Mutating a minibinder against a DUF3786 protein

The target was a DUF3786 domain-containing protein from Candidatus Desantisbacteria. Its site was mostly helical, combining exposed aromatic and aliphatic side chains with charged residues and a glutamate-rich N-terminal stretch.

Target sequence: METSLEITIEQLRKIDIADACRKSGADMAEDPKGDKVITLPYLGDEYLISFPGSEITLGGAKITDAGITITLLHYLITSKGTPLSGRLIDFRQIPDGNFYYPAFETIVHKPFIKAFGAEPGKFISNGISAGGLDAGLKDLSLKFIALPRVPVTTVIYKGDGEFPPDCKFLFDSSIKDYLSTEAVMKVCERLVKKLGGSG

Starting binder, 89 residues: VAFEFLLDNEDENPIVAIPIIMFLLFDGSISLEEAEQFYQEIFRRAEEEERRRDDRRRREEDEIYRMLQHFRRKLEERRRRIEEFRERR

Modelled complex:
Amino acid sequence: METSLEITIEQLRKIDIADACRKSGADMAEDPKGDKVITLPYLGDEYLISFPGSEITLGGAKITDAGITITLLHYLITSKGTPLSGRLIDFRQIPDGNFYYPAFETIVHKPFIKAFGAEPGKFISNGISAGGLDAGLKDLSLKFIALPRVPVTTVIYKGDGEFPPDCKFLFDSSIKDYLSTEAVMKVCERLVKKLGGSG
Amino acid sequence: VAFEFLLDNEDENPIVAIPIIMFLLFDGSISLEEAEQFYQEIFRRAEEEERRRDDRRRREEDEIYRMLQHFRRKLEERRRRIEEFRERR
């Protein structure tokens, strides 16, 4: 049975890996055996990816999580190198964003609000601990460099007696040149899990 | 998981469910075969609802058919890439 992972690995072996690293902002080096090793930070963790072998390690331990693996390899394969624009867009402005938005709300927004909606100070403290930077937008917003060319800005809106708490996720307008929309959702899902301290 | 959840729930909303299944197919949580089974069941239920021929022709029902069309196209694209992968081995 072919899987998404097997297809992605085969695609990776066909690309110009040095060019992919330049376009994605990943670092490339040779190990002592002459094989290439790619260093790719993802949400504050430094992953090592062997090429062409495609094995991924974090802190020396082999990664078996398919979602992490697919996301990292997909990012290398699809990164086009488009300069970051500095313009923020929301999820619905990404290709097929309206189609995916109900799933994005379920997978990303609801867990985020559940974790932080009643405790927005927890979002700020956990976010700073996870490497989040002041986004300069609202009192309760942080910017995360999820992947080298993929900043993610998170905003929480405190509710009141008439309106429930809410949130917004914002991206650089270049994001379609780095991740498919499913991959954007996966990155945001992982970010929320890391901020909440549980999986 | 999500596929089984949708099968077990009488009031599931395809507008939410379809993009979730596509997300799960992307990250490898479900197989192509499982996603195709989900497509067939949603399509069957949508055809049943349409046959009732009532004034419940709502924007939501039209949206479900548009989402199914997109879903089918993505599944066909994935199947084609799997067949291309097999031919290269």
């Amino acid at each position: 049975m072919e899987t998404s992972l097997e297809i992605t690995i085969e695609q990776l072996r066909k690309i110009d890996i040095a060019d992919a690293c330049r376009k994605s902002g990943a670092d490339m080096a040779e190990d002592p055996k002459g094989d290439k090793v790619i260093t790719l930070p993802y949400l504050g963790d430094e992953y090592l990816i062997s090429f062409p072998g495609s094995e991924i390690t974090l802190g020396g331990a082999k990664i078996t999580d398919a979602g992490i693996t697919i996301t990292l390899l997909h990012y290398l394969i699809t990164s086009k190198g488009t300069p970051l624009s500095g313009r923020l867009i929301d999820f619905r402005q990404i290709p097929d964003g309206n189609f995916y938005y109900p799933a994005f709300e379920t997978i990303v927004h609801k867990p985020f609000i559940k974790a932080f909606g009643a405790e927005p100070g927890k979002f700020i403290s956990n976010g700073i601990s996870a490497g989040g930077l002041d986004a300069g937008l609202k009192d309760l917003s942080l910017k995360f460099i999820a992947l080298p060319r993929v900043p993610v800005t998170t905003v929480i809106y405190k509710g009141d007696g008439e309106f429930p708490p809410d949130c917004k996720f914002l991206f650089d307008s270049s994001i379609k040149d780095y991740l498919s929309t499913e991959a954007v959702m996966k990155v945001c899902e992982r970010l929320v899990k890391k901020l909440g301290g549980s999986g | 998981v999500a596929f089984e959840f949708l099968l077990d729930n009488e009031d599931e909303n395809p507008i939410v469910a379809i993009p979730i299944i596509m997300f799960l197919l992307f990250d490898g949580s479900i197989s192509l075969e499982e996603a195709e089974q989900f497509y067939q069941e949603i399509f069957r239920r949508a055809e049943e609802e349409e046959r009732r021929r009532d004034d419940r022709r709502r924007r939501e029902e039209d949206e479900i058919y548009r989402m199914l069309q997109h879903f089918r196209r993505k599944l066909e694209e994935r199947r084609r890439r799997i067949e291309e992968f097999r031919e290269r081995r």

All structures and outcomes here are a structural model's predictions, plausible but untested by experiment.

The binder's second helix formed the center of the interface. Its Ile18, Pro19 and Met22 gathered around target Phe99, its Phe23 lay against target Ile107 and Met185, and its Phe26 sat among target Ile70, His74, Glu182 and Ala183. The end of the binder's fourth helix reached the target's N-terminus.

Trial 1. Glutamate in place of Pro19, valine in place of Phe26, leucine in place of Phe85 and lysine in place of Arg89 scored far below the starting design. The binder could not be placed reliably, so there were no new contacts to read. A charge facing target Phe99 and Tyr100 and the loss of the ring at binder position 26 were both plausible causes.

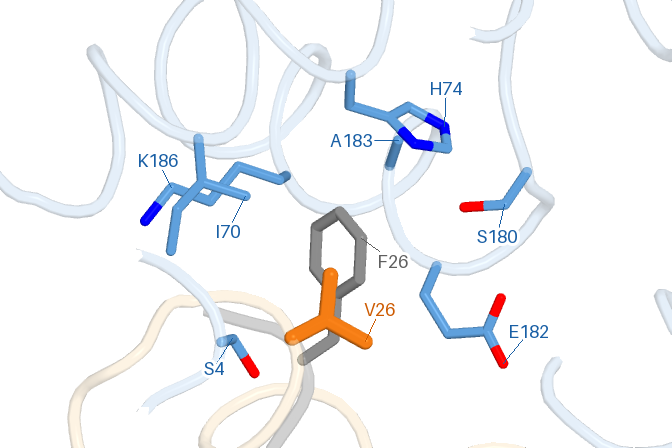
Valine in place of Phe26 near target Ile70, His74 and Ala183, with the old side chain gray, the new one orange and target residues blue. These views use one predicted model apiece and draw its polar contacts as dashes; some don't hold up in repeat predictions, and the text doesn't count them.

Trial 2. Leucine in place of Ala2 and isoleucine in place of Leu32 scored about level with the start. These positions, in the binder's first and third helices, had no consistent contact with the target before or after. Elsewhere, binder His70 and Lys74 gained polar contacts with target Asp96, to no evident benefit, and the start remained the current lead.

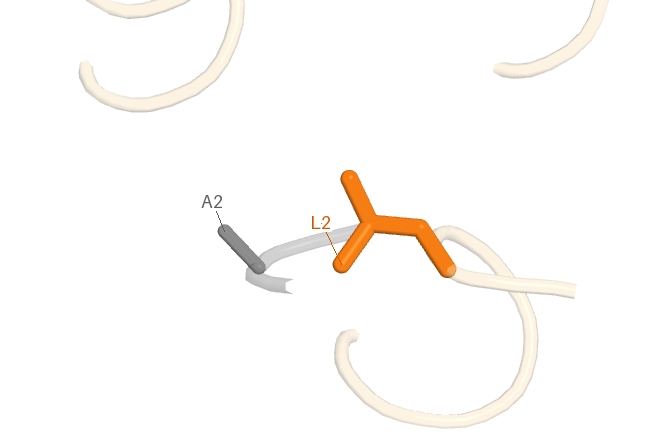
Leucine in place of Ala2, with the old binder laid onto the new pose and no target residue near enough to draw.

Trial 3. Glycine in place of Pro19, leucine in place of Phe23, tryptophan in place of Phe26 and glutamine in place of Arg86 were computed to be roughly neutral, and were not kept. Glycine only grazed target Tyr100 and Ala103, leucine lost target Ile107, and glutamine gave up the salt bridge to target Glu2. Tryptophan kept the old ring's neighbors and added target Lys186 and a backbone hydrogen bond to target Ser4, perhaps offsetting those losses.

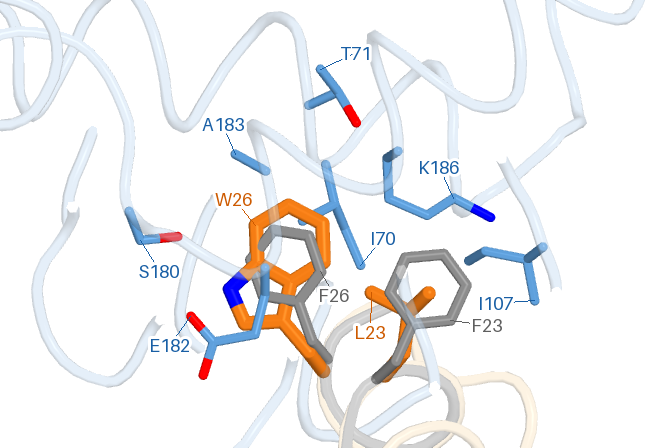
Tryptophan in place of Phe26 and leucine in place of Phe23, with target Ile70, Ile107, Glu182 and Lys186.

Trial 4. Leucine in place of Glu33 and lysine in place of Arg86 were expected to reduce affinity. In the third helix, leucine made less contact with target Met1 than glutamate had. Lysine preserved arginine's charge but not its salt bridge to target Glu2, possibly for lack of reach. That bridge had also vanished in trial 3 without a net penalty, so it was at most a partial explanation.

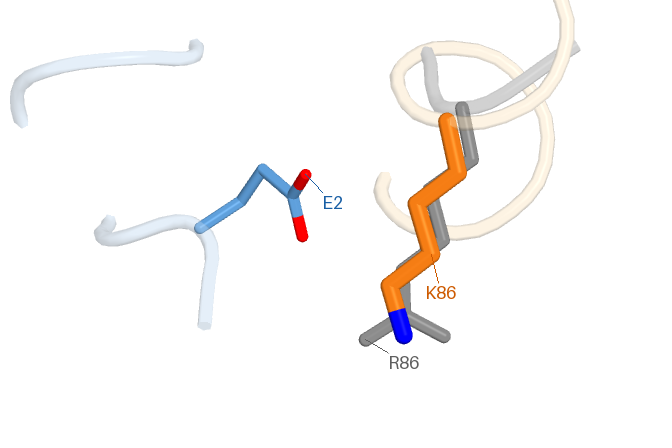
Lysine in place of Arg86, with target Glu2.

Trial 5. With histidine in place of both Gly28 and Arg86, the design was inferior by the score. The loop glycine had only brushed target Ile70, whereas histidine lay against target Ser4, Leu5, Ala66 and Ile70. However, binder Leu25 lost its backbone hydrogen bond to target Ser4, and binder Phe26 lost target His74, suggesting that the added bulk displaced the end of the second helix. Binder position 86 again let go of target Glu2.

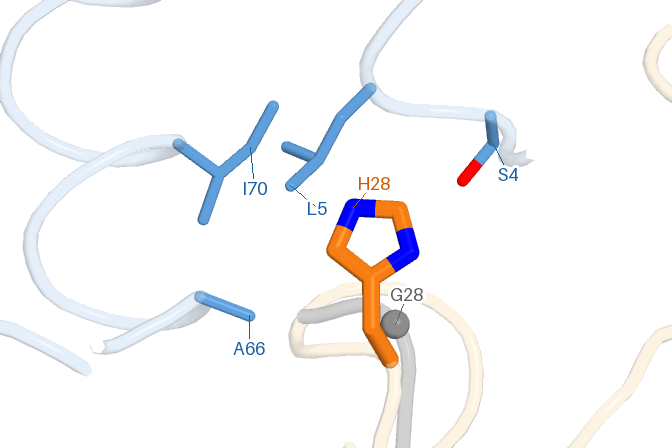
Histidine in place of Gly28, with target Ser4, Leu5, Ala66 and Ile70.

Trial 6. Leucine in place of Ile20, threonine in place of Ser31, glycine in place of Arg53 and valine in place of Phe85 were expected to enhance affinity greatly. Leucine kept target Ala103 but lost target Thr106, and neither loop position, 31 or 53, engaged the target steadily. Valine kept target Glu10 and released target Glu2, while binder Ile82 gained target Thr3 and Glu6, and binder Arg86 formed a salt bridge with that same Glu6. Removing the bulky ring may have let the fourth helix settle against the target, although no mutation was tested alone. All four were carried forward in the current lead.

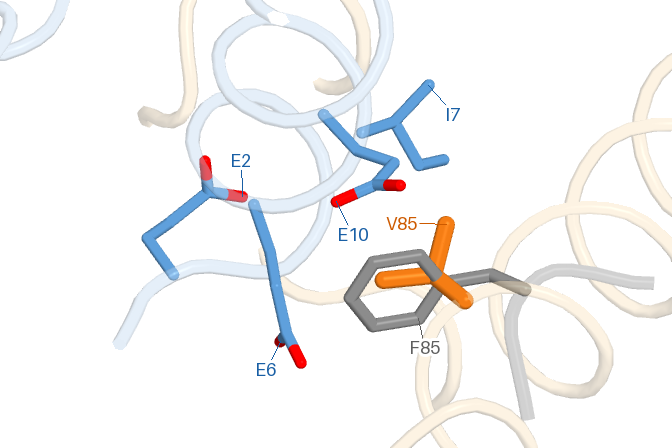
Valine in place of Phe85, with target Glu2, Glu6, Ile7 and Glu10.

Trial 7. Valine in place of both Ile15 and Ile18, histidine in place of Phe26 and tyrosine in place of Arg78 left predicted affinity about unchanged, and were not adopted. The valines maintained the contacts with target Pro102 and Phe99. Histidine lost target Ile70 and His74 but stayed against target Glu182 and Ala183 and hydrogen-bonded to target Ser180, so a polar ring seemed acceptable. Tyrosine traded a hydrogen bond to target Ser4 for packing against it and target Ile7.

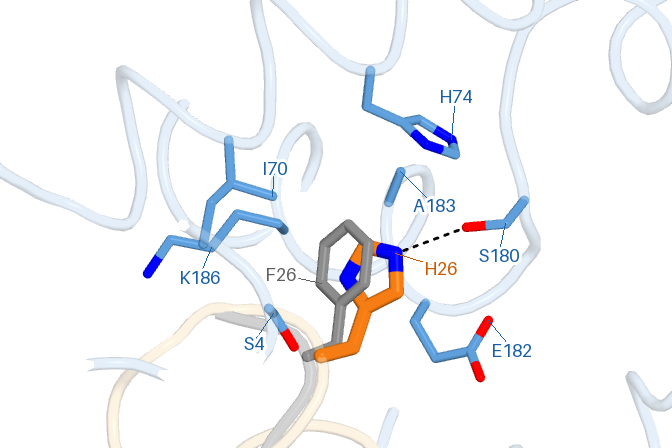
Histidine in place of Phe26, with target Ile70, His74, Ser180 and Glu182.

Trial 8. Histidine in place of Arg78 and methionine in place of Ile82 scored alongside the current lead, which stood. Methionine kept target Thr3 but lost target Glu6 and Ile7. Histidine hydrogen-bonded to target Thr3 instead of Ser4 and covered target Ile7, so one fourth-helix residue may have compensated for the other.

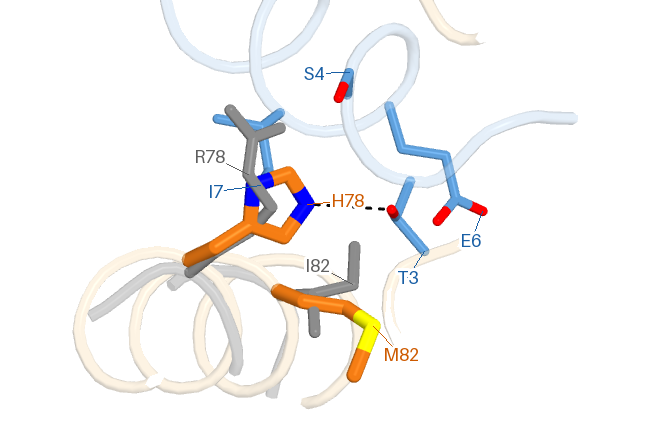
Histidine in place of Arg78 and methionine in place of Ile82, with target Thr3, Ser4, Glu6 and Ile7.

Trial 9. Alanine in place of Gly28, glutamine in place of both Met67 and Arg86, and leucine in place of Ile82 were computed to be unfavorable. Alanine made only glancing contacts, and binder Gln67 still met target Phe99. Leucine lost target Glu6 and Ile7, and binder Gln86 could not keep the salt bridge to target Glu6. A looser hold on the target's N-terminal helix was a likely cause.

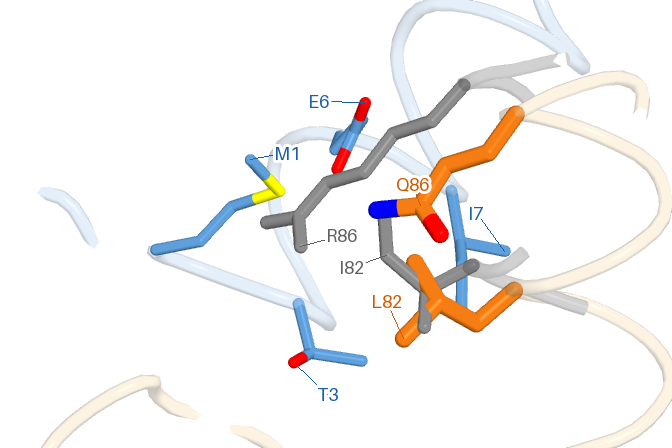
Leucine in place of Ile82 and glutamine in place of Arg86, with target Met1, Thr3, Glu6 and Ile7.

Trial 10. Leucine in place of Phe23 and isoleucine in place of Met67 were neither superior nor inferior by the score, and the current lead was retained. Leucine lost target Ile107 and Glu189, gained target Glu182, and kept target Met185 and Lys186. Isoleucine rested on target Phe99 as methionine had. Both positions apparently tolerated another hydrophobic side chain.

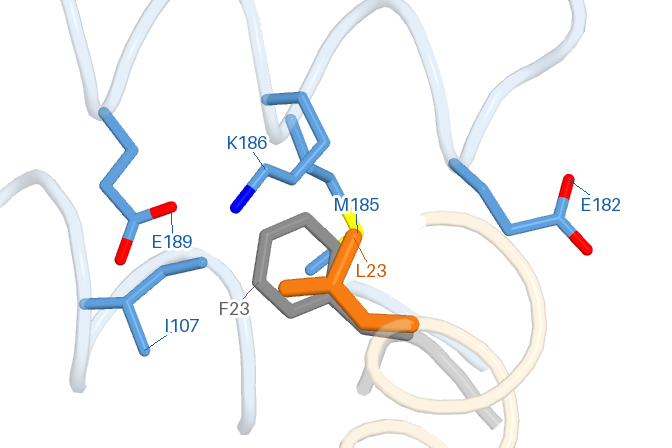
Leucine in place of Phe23, with target Ile107, Glu182, Met185 and Lys186.

Trial 11. Valine in place of Ile15, threonine in place of Val16, arginine in place of Phe26 and glutamine in place of Arg88 were expected to reduce affinity sharply. Threonine stayed on target Pro102, valine loosened from it, and glutamine replaced a like-charge approach to target Lys14 with a hydrogen bond. Arginine hydrogen-bonded to target His74 but lost the ring's packing against it and against target Ile70 and Ala183. A flexible, charged chain in that partly nonpolar recess was the likeliest cause, though it was not isolated.

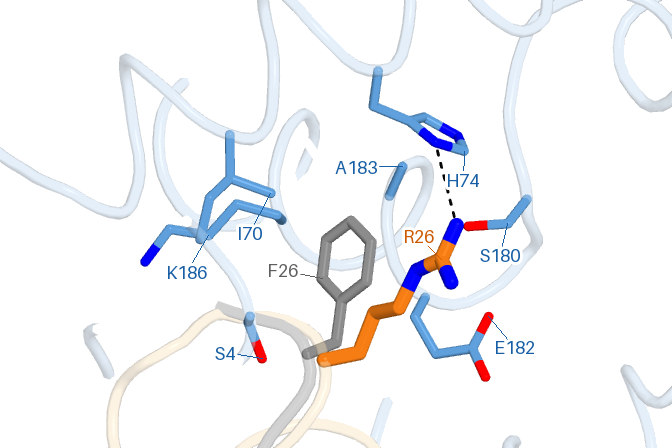
Arginine in place of Phe26, with target Ile70, His74, Glu182 and Ala183.

Trial 12. Leucine in place of Phe23 and arginine in place of Asp27 were computed to make little difference, and were not carried forward. Leucine behaved as in trial 10. Arginine turned a salt bridge with target Lys186 into a meeting of like charges, but also removed the aspartate from beside target Glu189. On this surface of mixed charge, the effects may have canceled.

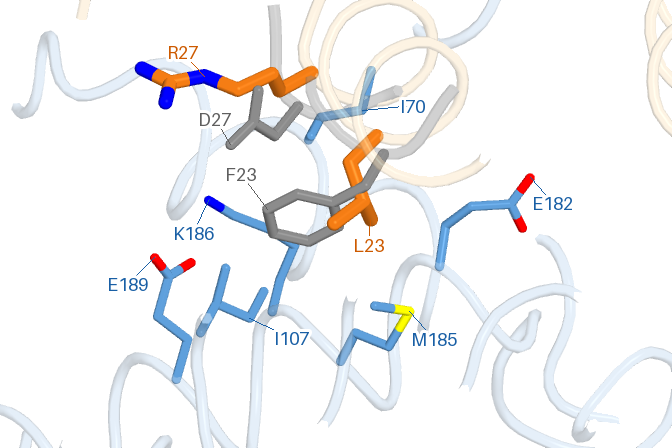
Leucine in place of Phe23 and arginine in place of Asp27, with target Met185, Lys186 and Glu189.

Trial 13. Leucine in place of Pro19, alanine in place of Leu20, glutamine in place of Arg78 and glutamate in place of Arg81 gave a design far inferior by the score. No dependable complex emerged, so new contacts could not explain it. In the current lead, the proline had nestled among target Phe99, Tyr100 and Ala103, where leucine may have been too large. The other mutations put contacts with target Ala103, Ser4 and Ile7 at risk.

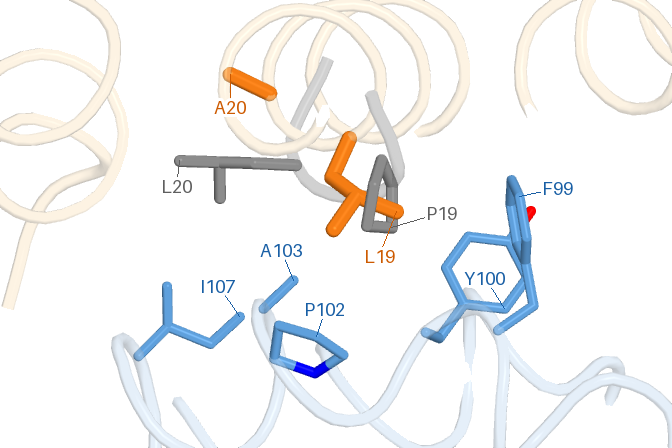
Leucine in place of Pro19 and alanine in place of Leu20, with target Phe99, Tyr100 and Ala103.

Trial 14. Glutamate in place of Pro19, leucine in place of Phe23, valine in place of Ile82 and phenylalanine in place of Val85 scored far below the current lead. Glutamate occupied the proline's site and hydrogen-bonded to the backbone of target Ala103, but binder Ile18 and Met22 lost target Phe99, and binder Ile15 lost target Pro102. The larger, charged side chain probably disrupted this patch, whereas leucine repeated contacts already tolerated. The fourth helix may have contributed too, since valine only skimmed target Glu2 and Ile7 and the restored phenylalanine returned to target Glu2.

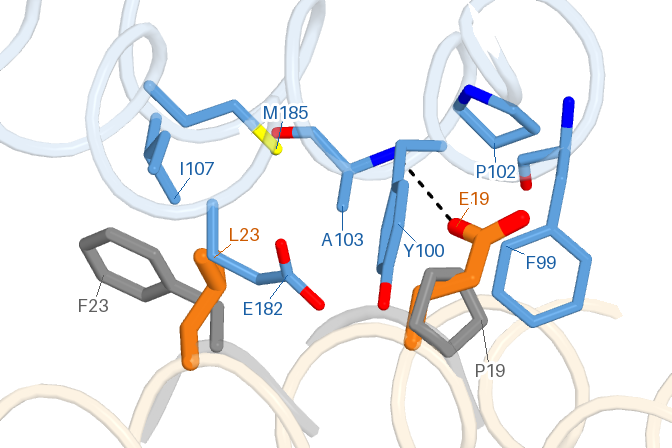
Leucine in place of Phe23 and glutamate in place of Pro19, with target Phe99, Tyr100, Ala103 and Met185.

Trial 15. Glutamine in place of His70 and tyrosine in place of Ile82 scored above the current lead, and both were kept. Glutamine met target Phe99 as histidine had. Tyrosine retained target Thr3 and Ile7, exchanged target Glu6 for Glu2, and hydrogen-bonded to the backbone of target Ser4, while binder Arg78 lost its bond to that serine. Binder Leu32 also gained a main-chain hydrogen bond with target Glu2. A ring able both to pack and to hydrogen-bond seemed well suited here, although the two mutations were not separated.

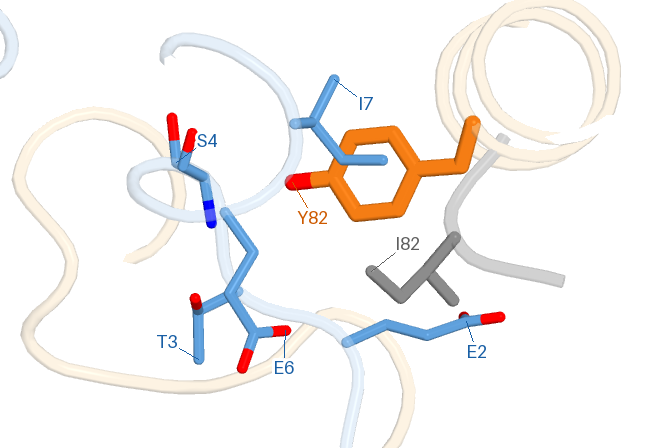
Tyrosine in place of Ile82, with target Glu2, Thr3, Ser4, Glu6 and Ile7.

The best design combined the mutations of trials 6 and 15 and scored far above the start.

Final sequence: VAFEFLLDNEDENPIVAIPLIMFLLFDGSITLEEAEQFYQEIFRRAEEEERRGDDRRRREEDEIYRMLQQFRRKLEERRRRYEEVRERR

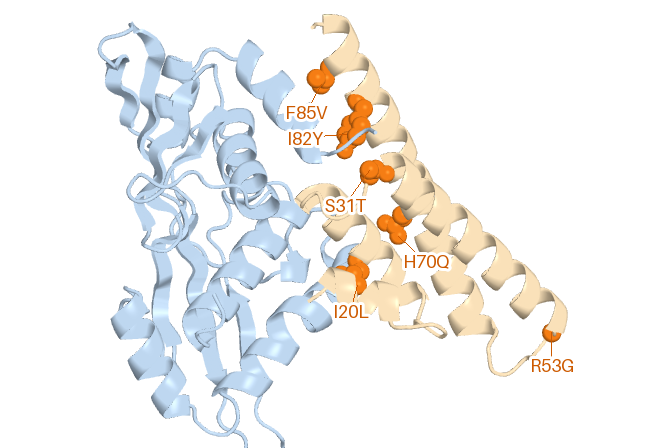
The whole final complex, with the target pale blue, the binder pale orange and side chains that differ from the start as orange spheres.

The predictions favored a binder whose second helix covered target Phe99 and Tyr100 with hydrophobic residues at positions 18 and 22 and a compact one at 19, where proline served and glycine was tolerated. They favored an aromatic ring at binder position 26 and accepted phenylalanine or leucine at 23, while the charge at 27 seemed to matter little. Against the target's N-terminal stretch, the preferred binder combination was tyrosine at 82, valine at 85 and an arginine at 86 that could reach a target glutamate. With the caution that mutations always came in groups, the predictions argued against glutamate or leucine at binder position 19, valine or arginine at 26, and anything larger than glycine at 28.